# Designing a minibinder for the LeuA allosteric domain

The target is the allosteric (dimerisation) domain-containing protein of the bacterial 2-isopropylmalate synthase LeuA family, whose enzymes begin leucine biosynthesis.

Target sequence: MFESQDNRMSSTTLIRFARPESTEDRQASYTLRPTGRPAAPRSSSVTYRSDRRSQRIDRRRSRTFAEDPFRARFGRHLPSGMRQEARGMEWRTFVATYAPENIRVESLRSTRLTAGRRNYEFAVTGLTEGMSTTVSIMSMGAAGAMTQILADHGRRVEILEFHQYDIFEATVTFIYAQHKNTRVWAVGFGADRDTSIASALASAATRLHG

Starting binder, 63 residues: MAERMSFADASDRLFEVKKRRAARAGSPEEARRVRREFFRQFARLLAERRGGINYEDFERRLR

In silico complex, binder last:
């Protein structure tokens, strides 16, 4: 139901530009993988929306490392664009890769202002080497506030995709982010939605800017 | 001598414990209880990770 009519979503997940096998150089293709497997266009699957079935036939069994590490632990799939690169990762590797804490949001508080704006007060470590700082900024939302704080400290991040799940009493946010010609996935966990978003942006900034 | 754990280590340990308890669950109701407790403890880890997670307190909660 969500798909069509709402562009925001489609641009992130559905339309992955199957850019022409741009990397086509043979090379890449056969080494990996299972060419043998009738790469059935992957079911461009999307069709399933109706029901086909993205089969998970062989995998249901051995789940040693062939599973989506997030689904095995939380019962929810990773965003589709993240699944291949994260496939089979052990949890510690997943966290170290996608949720590095070089920039950490130590606390986040917001106070309602007028006209839908809020004052966001962040305590963040790592924006300046080895230092902690408190920054306040007015914004319509935590993503905008954190993005601006990062940009003000030389760590601009552009969000290309945004996905968020509630996990009982916690929240996880996945961001596909870009700076210049580099794009990365990042993950942020938080006890509430705003903290989860800010943590994901901090991790994205770390992965994009080093 | 308070030993500390990282969030990655603590959450990994928590998943291991959950997996074992879920495998021993004798009913669907017990399995659901194991899952709810896991998520509650995971949220607690998120709240306390900033100062480092105290190893002994964490392990005691797992018993």
């Amino acid at each position: 139901m969500f798909e069509s009519q709402d562009n925001r979503m489609s641009s992130t997940t559905l339309i992955r530009f199957a850019r022409p096998e741009s990397t086509e150089d043979r090379q890449a293709s056969y080494t990996l993988r299972p060419t043998g497997r009738p790469a059935a266009p992957r079911s461009s699957s999307v069709t399933y929306r109706s029901d086909r079935r993205s089969q998970r036939i062989d995998r249901r069994r051995s789940r040693t490392f062939a599973e989506d590490p997030f689904r095995a632990r939380f019962g929810r799939h990773l965003p589709s664009g993240m699944r291949q690169e994260a496939r089979g990762m052990e949890w510690r590797t997943f966290v170290a890769t996608y949720a590095p804490e070089n920039i950490r949001v130590e606390s986040l508080r917001s106070t309602r202002l007028t006209a839908g704006r809020r004052n966001y007060e962040f305590a963040v470590t790592g924006l300046t080497e080895g230092m902690s700082t408190t920054v306040s900024i007015m914004s319509m939302g935590a993503a905008g506030a954190m993005t601006q704080i990062l940009a003000d400290h030389g760590r601009r991040v552009e969000i290309l995709e945004f996905h968020q799940y509630d996990i009982f009493e916690a929240t996880v946010t996945f961001i596909y982010a870009q700076h210049k010609n580099t794009r990365v996935w990042a993950v942020g966990f938080g006890a509430d939605r705003d903290t989860s978003i800010a943590s994901a942006l901090a991790s994205a900034a770390t992965r994009l800017h080093g | 001598m308070a030993e500390r754990m990282s969030f990655a280590d603590a959450s990994d340990r928590l998943f291991e414990v959950k997996k074992r308890r879920a495998a021993r669950a004798g009913s669907p109701e017990e399995a659901r209880r194991v899952r709810r407790e896991f998520f509650r403890q995971f949220a607690r880890l998120l709240a306390e990770r900033r100062g480092g997670i105290n190893y002994e307190d964490f392990e005691r909660r797992l018993r």

The target site spans helices bearing Phe74, Trp91 and Arg92, strands bearing Glu106 and Phe189, and a loop bearing Phe168 and Glu169. The binder meets it with its first two helices.

All structures and binding effects here are computed, not measured, and may be mistaken. Every substitution is in the binder, and each design is compared with the reference, the best design so far.

## Phe7→Gln + Phe38→Leu + Arg50→Lys

What happens when two aromatic rings go and an arginine becomes lysine?

Result: The modelled interface deteriorates sharply, and no reliable pose emerges. In the reference, Phe7 rests on target Val95 and Phe189, Phe38 on target Phe74, and Arg50 hydrogen-bonds to the backbone of target Glu106. Losing hydrophobic cover is a plausible cause.

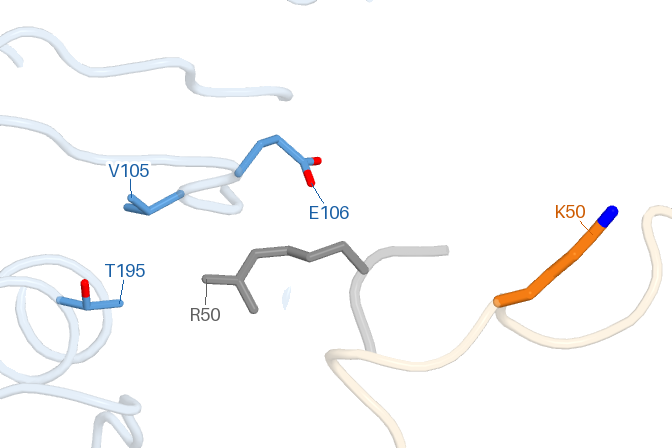
Arg50→Lys near target Val105, Glu106 and Thr195, with the old side chain gray, the new one orange and target residues blue. Throughout, dashed lines are the polar contacts of just the one model drawn; the text counts only contacts that most of the models share.

## Ala43→Tyr + Leu46→Lys

How does helix 2 respond to a ring and a charge?

Result: The modelled interaction gets much weaker, with no dependable placement. Ala43 lies against target Glu169, and Leu46 against target Phe189 and Gly190. Tyrosine may crowd the loop, while lysine probably brings charge to a nonpolar spot.

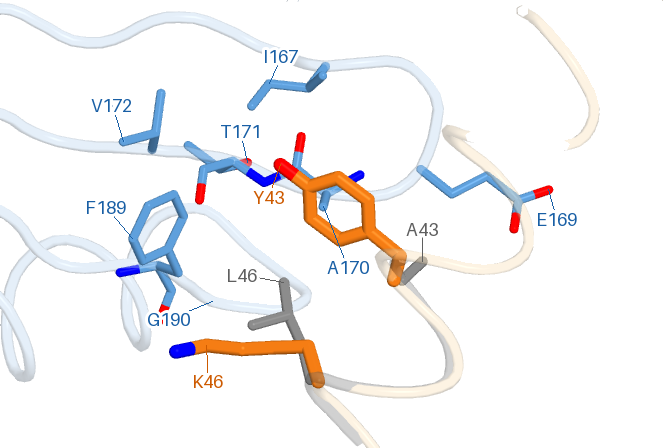
Ala43→Tyr + Leu46→Lys beside target Glu169, Ala170, Phe189 and Gly190.

## Asp12→Phe + Leu46→Val

What follows from replacing an acid with a ring and shortening a leucine?

Result: The modelled interface improves greatly, and this design becomes the reference. Phe12, like the aspartate, lies against target Arg92, which binder Ala8 now also touches. Val46 keeps target Phe189 and Gly190 and adds Ala170, suggesting that the shorter side chain seats more closely.

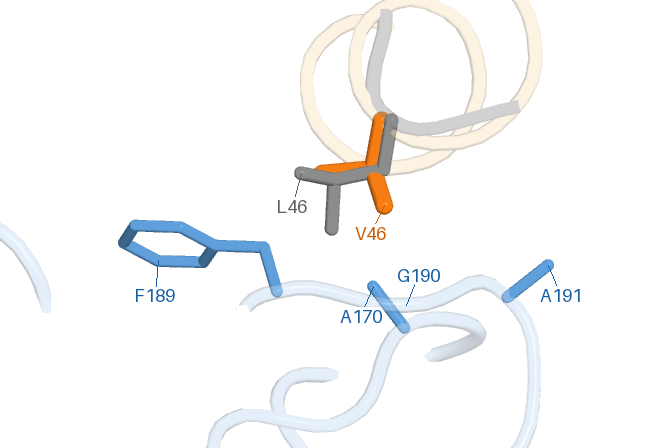
Leu46→Val among target Ala170, Phe189, Gly190 and Ala191.

## Arg40→Trp + Ala43→His

How do two rings fare beside the target loop?

Result: The modelled interaction gets far weaker. Arg40 only grazes target Phe168, whereas Trp40 presses on Phe168 and Glu169, and His43 keeps the Glu169 contact. However, the binder shifts and its Val46 loses target Ala170, so the added bulk may push helix 2 out of place.

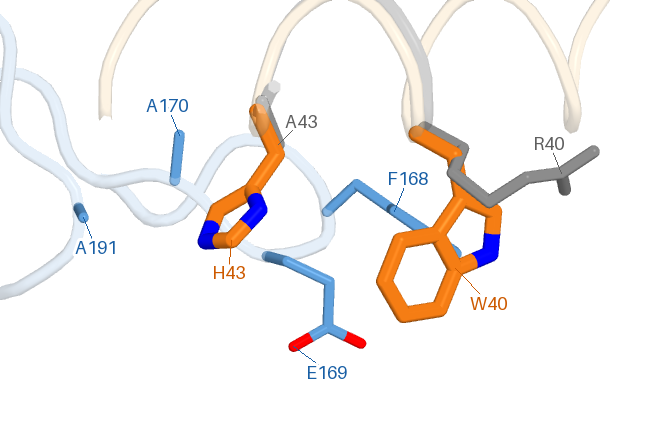
Arg40→Trp + Ala43→His beside target Phe168, Glu169 and Ala170.

## Ala8→Val + Val46→Leu

What if both helices gain a little nonpolar bulk?

Result: A large deterioration of the modelled interface leaves the pose uncertain. Ala8 sits against target Arg92 and Val95, and Val46 against target Ala170, Phe189 and Gly190. Both spots may be tight, though the starting binder docks with Leu46, so leucine alone need not prevent docking.

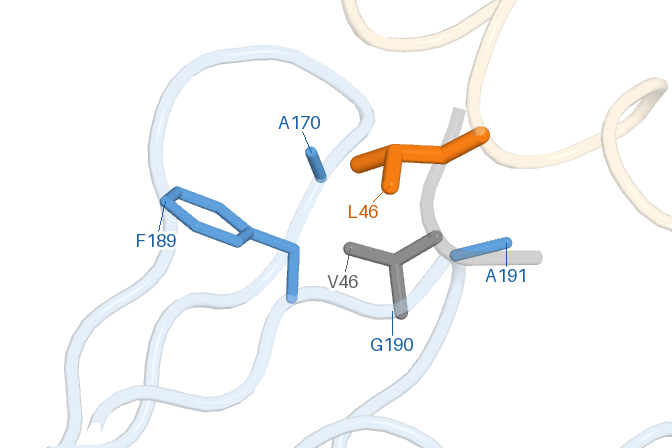
Val46→Leu among target Ala170, Phe189 and Gly190.

## Phe39→Leu + Arg50→Pro

What comes of a smaller hydrophobe and a proline in helix 2?

Result: The modelled interaction gets stronger, and both substitutions carry forward. Leu39 retains target Phe74 and Phe168 but releases Ile167. Pro50 still touches target Glu106, without arginine's hydrogen bond. Binder Arg49 moves its hydrogen bond from the backbone of target Phe189 to that of Ala99 and settles against Glu101, which may contribute.

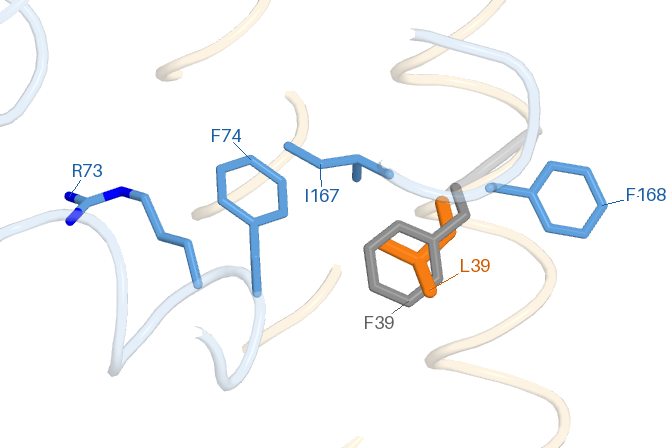
Phe39→Leu near target Phe74, Ile167 and Phe168.

## Leu39→Phe + Phe42→Tyr

What does restoring one ring and adding a hydroxyl to another do?

Result: The modelled interface deteriorates badly, and the binder finds no convincing position. Leu39 touches target Phe74 and Phe168, while Phe42 nestles among target Phe74, Ile167 and Phe189. Earlier designs dock with Phe39, so a hydroxyl in this oily cluster is the likelier problem.

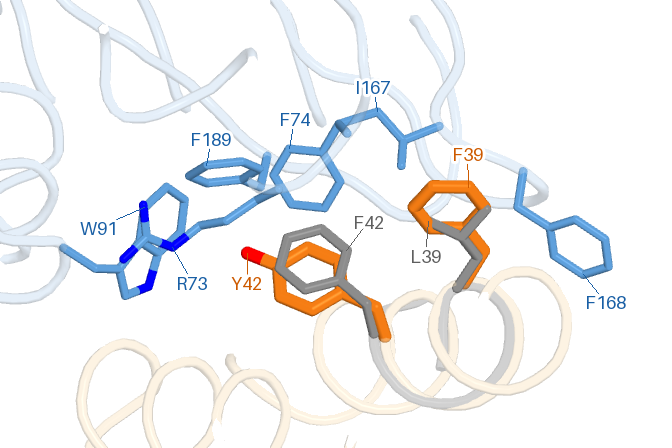
Leu39→Phe + Phe42→Tyr among target Phe74, Ile167, Phe168 and Phe189.

## Lys18→Leu + Ala43→Ser + Pro50→Glu

How does removing a positive charge and adding two polar groups play out?

Result: The modelled interaction gets weaker. Ser43 adds hydrogen bonds to the backbone of target Ile167, Glu169 and Ala170, and Leu18 loses lysine's faint touch on target Ala72. Glu50 lies against target Glu106, where like charges may repel. The pose shifts, costing binder Arg49 its bond to target Ala99 and its packing on Glu101.

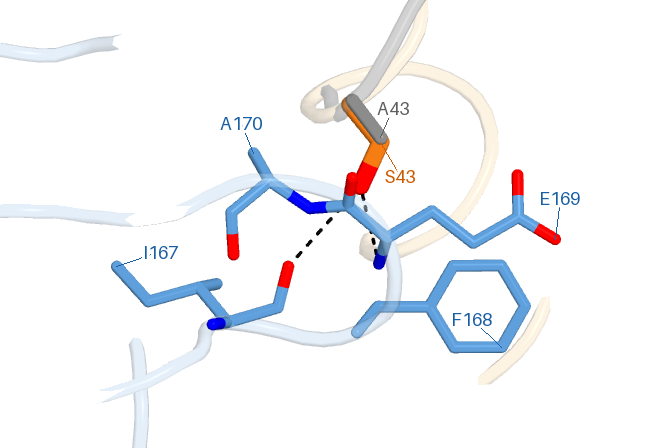
Ala43→Ser beside target Ile167, Phe168, Glu169 and Ala170.

## Ala8→Pro + Phe12→Asp + Lys18→Met

What happens when helix 1 takes a proline, an acid and a methionine?

Result: The modelled interface is essentially unchanged, and the reference stays. Pro8 keeps target Val95 but loses Arg92. Asp12 touches only target Arg92, where Phe12 also reaches Glu90 and Trp91, and Met18 makes no lasting contact. Binder Phe15 gains target Phe74 and Trp91, perhaps compensating.

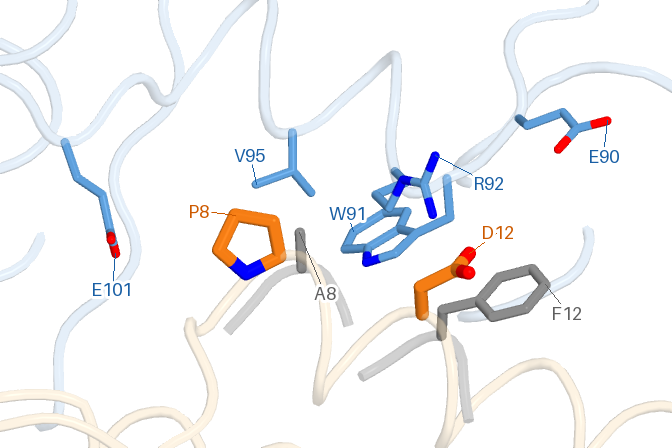
Ala8→Pro + Phe12→Asp near target Glu90, Trp91, Arg92 and Val95.

## Phe12→Tyr + Phe15→Leu + Arg40→Leu

How do a tyrosine and two leucines compare?

Result: The modelled interface deteriorates. Tyr12 keeps target Arg92 but loses Glu90 and Trp91. Leu15 adds target Trp91 to the existing Arg73 contact, and Leu40 stays on target Phe168. Binder Arg49 loses its bond to target Ala99, but that also happens in the preceding design, so the contacts give no clear explanation.

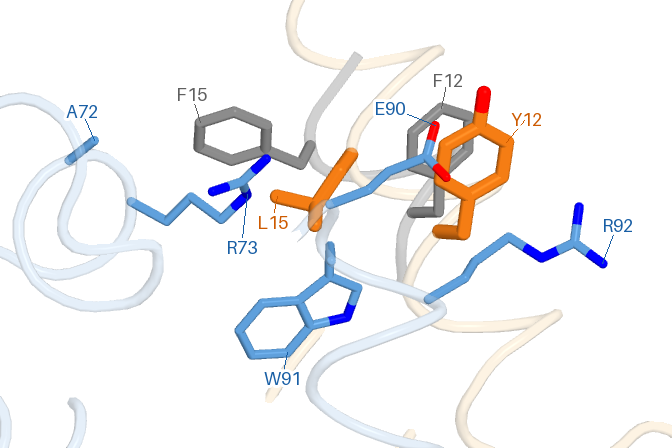
Phe12→Tyr + Phe15→Leu near target Arg73, Glu90, Trp91 and Arg92.

## Leu39→Ile + Pro50→Asn

What is the effect of moving a branch point and replacing the proline?

Result: A much weaker modelled interaction follows. Ile39 keeps target Phe168 but trades Phe74 for Glu169, while Asn50 remains on target Glu106. The binder shifts, and its Arg49 stops packing against target Glu101. Isoleucine's branch near the backbone may fit poorly, though either substitution could be responsible.

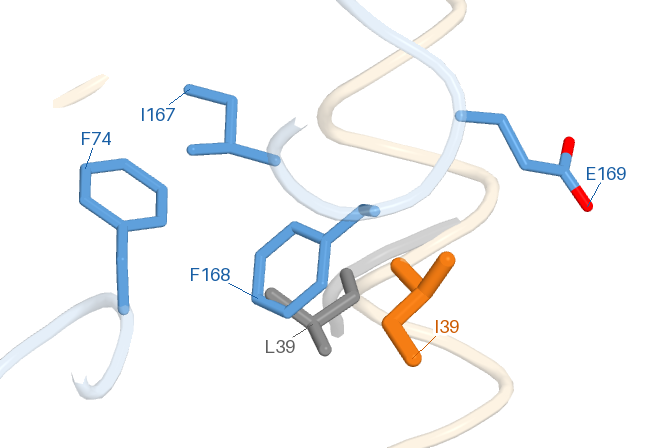
Leu39→Ile near target Phe74, Ile167, Phe168 and Glu169.

## Ser11→Thr + Gly51→Arg + Tyr55→Arg

What do an extra methyl group and two arginines bring?

Result: The modelled interface improves, making this the new reference. Thr11 preserves serine's hydrogen bond and packing with target Trp91. Arg51 just brushes target Glu106, and Arg55, in helix 3, makes no lasting target contact. Binder Phe15 gains target Phe74 and Trp91, while binder Phe12 loses Glu90 and Trp91 and binder Leu39 loses Phe74. No single substitution can be credited.

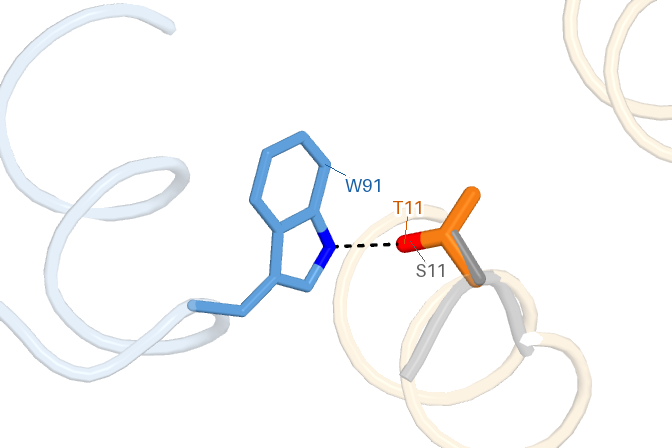
Ser11→Thr beside target Trp91.

## Phe12→Trp + Phe15→Ile + Phe38→Ile

What if one ring grows and two become aliphatic?

Result: The modelled interaction weakens drastically, with no trustworthy pose. In the reference, Phe12 touches target Arg92, Phe15 spans target Arg73, Phe74 and Trp91, and Phe38 meets target Phe74. Isoleucines probably cover this aromatic patch less well, and tryptophan may add crowding.

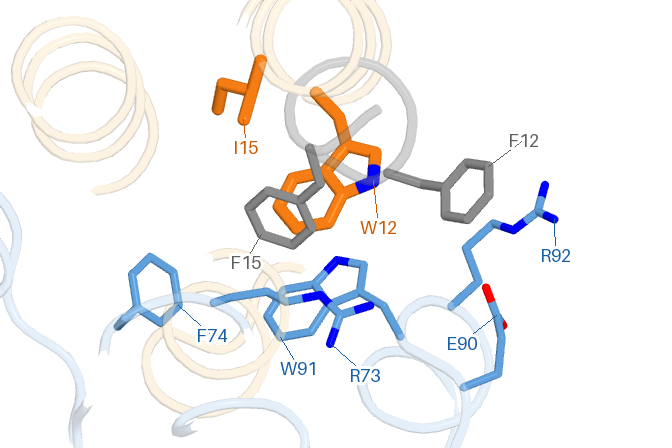
Phe12→Trp + Phe15→Ile near target Arg73, Phe74, Trp91 and Arg92.

## Phe7→Val + Ala8→Glu + Gly52→Asp

How does the binder fare with a smaller hydrophobe and two acids?

Result: The modelled interface deteriorates severely, and its geometry becomes uncertain. Valine may fall short of target Phe189, which Phe7 touches. Glutamate puts a long, charged chain where Ala8 fits against target Arg92 and Val95. Gly52 lies in a binder loop without lasting target contact.

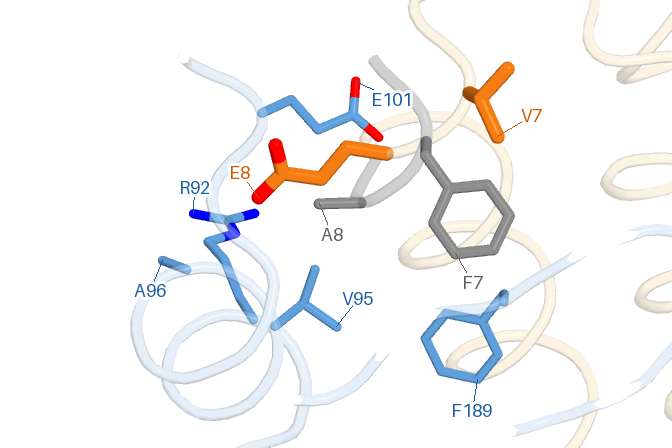
Phe7→Val + Ala8→Glu near target Arg92, Val95 and Phe189.

## Asp9→Glu + Phe42→Tyr

What happens when a longer acid accompanies tyrosine at position 42?

Result: The modelled interaction gets much weaker. Glu9 maintains the salt bridge to target Arg92 and adds packing there. Tyr42 keeps target Phe189 but exchanges Phe74 and Ile167 for Ala191, and the binder docks differently. Both Tyr42 designs fare poorly, suggesting that this cluster resists a hydroxyl.

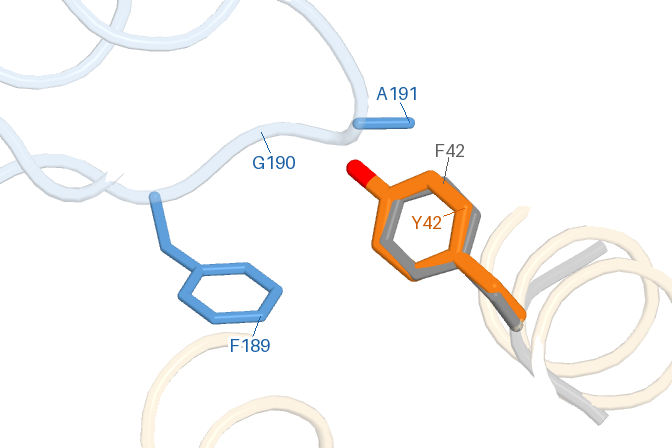
Phe42→Tyr beside target Phe189, Gly190 and Ala191.

## Phe15→Ile + Phe38→Glu

How do an isoleucine and an acid compare with two phenylalanines?

Result: The modelled interface deteriorates. Ile15 holds target Arg73 and Trp91, and Glu38 only skims Arg73, so both positions lose target Phe74. Binder Leu39 regains Phe74 and binder Arg35 bonds to the backbone of target Arg73, but these apparently cannot replace the rings.

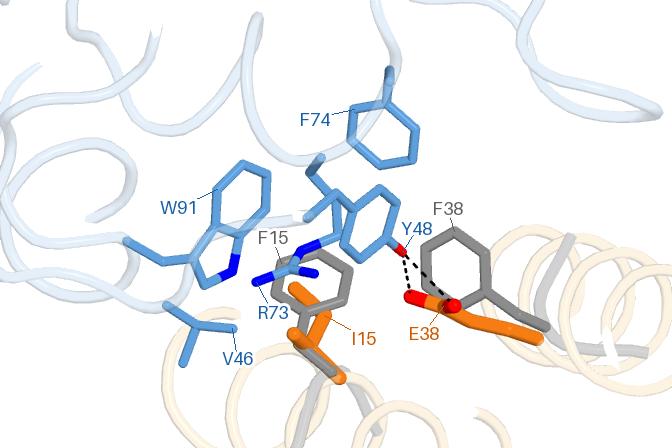
Phe15→Ile + Phe38→Glu near target Arg73, Phe74 and Trp91.

## The final design

The best design carries Ser11→Thr + Asp12→Phe + Phe39→Leu + Leu46→Val + Arg50→Pro + Gly51→Arg + Tyr55→Arg. Its modelled interaction is much stronger than the starting binder's, and its interface is predicted with confidence.

Final sequence: MAERMSFADATFRLFEVKKRRAARAGSPEEARRVRREFLRQFARLVAERPRGINREDFERRLR

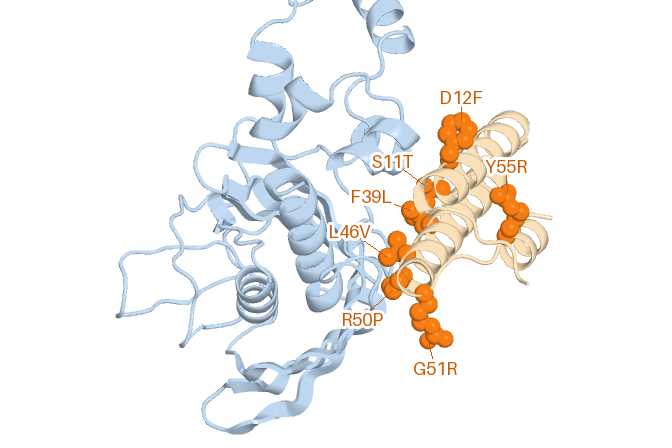
The final complex, with the target pale blue, the binder pale orange and side chains that differ from the start as orange spheres.

## What this target wants from a binder

The predictions favor phenylalanine at binder positions 7, 15, 38 and 42, covering target Phe74, Trp91 and Phe189. Every design replacing one of these fares worse, although always alongside other substitutions.

Around that core, they favor compact side chains: binder Ala8 against target Val95, Ala43 against target Glu169, and Val46 against target Ala170, Phe189 and Gly190. Binder Leu39 meets target Phe168, and binder Pro50 rests on target Glu106, with a backbone hydrogen bond to Arg104. Position 12 appears more flexible, since designs with phenylalanine or aspartate can perform similarly.

The favored polar anchors are binder Asp9 paired with target Arg92, a hydroxyl at binder position 11 for target Trp91, and binder Arg49 reaching target Glu101 and the Ala99 backbone.

The predictions argue against tyrosine at binder position 42, rings at 43, and longer or charged chains at 8 and 46. Extra contacts that come with a displaced binder bring no modelled benefit here.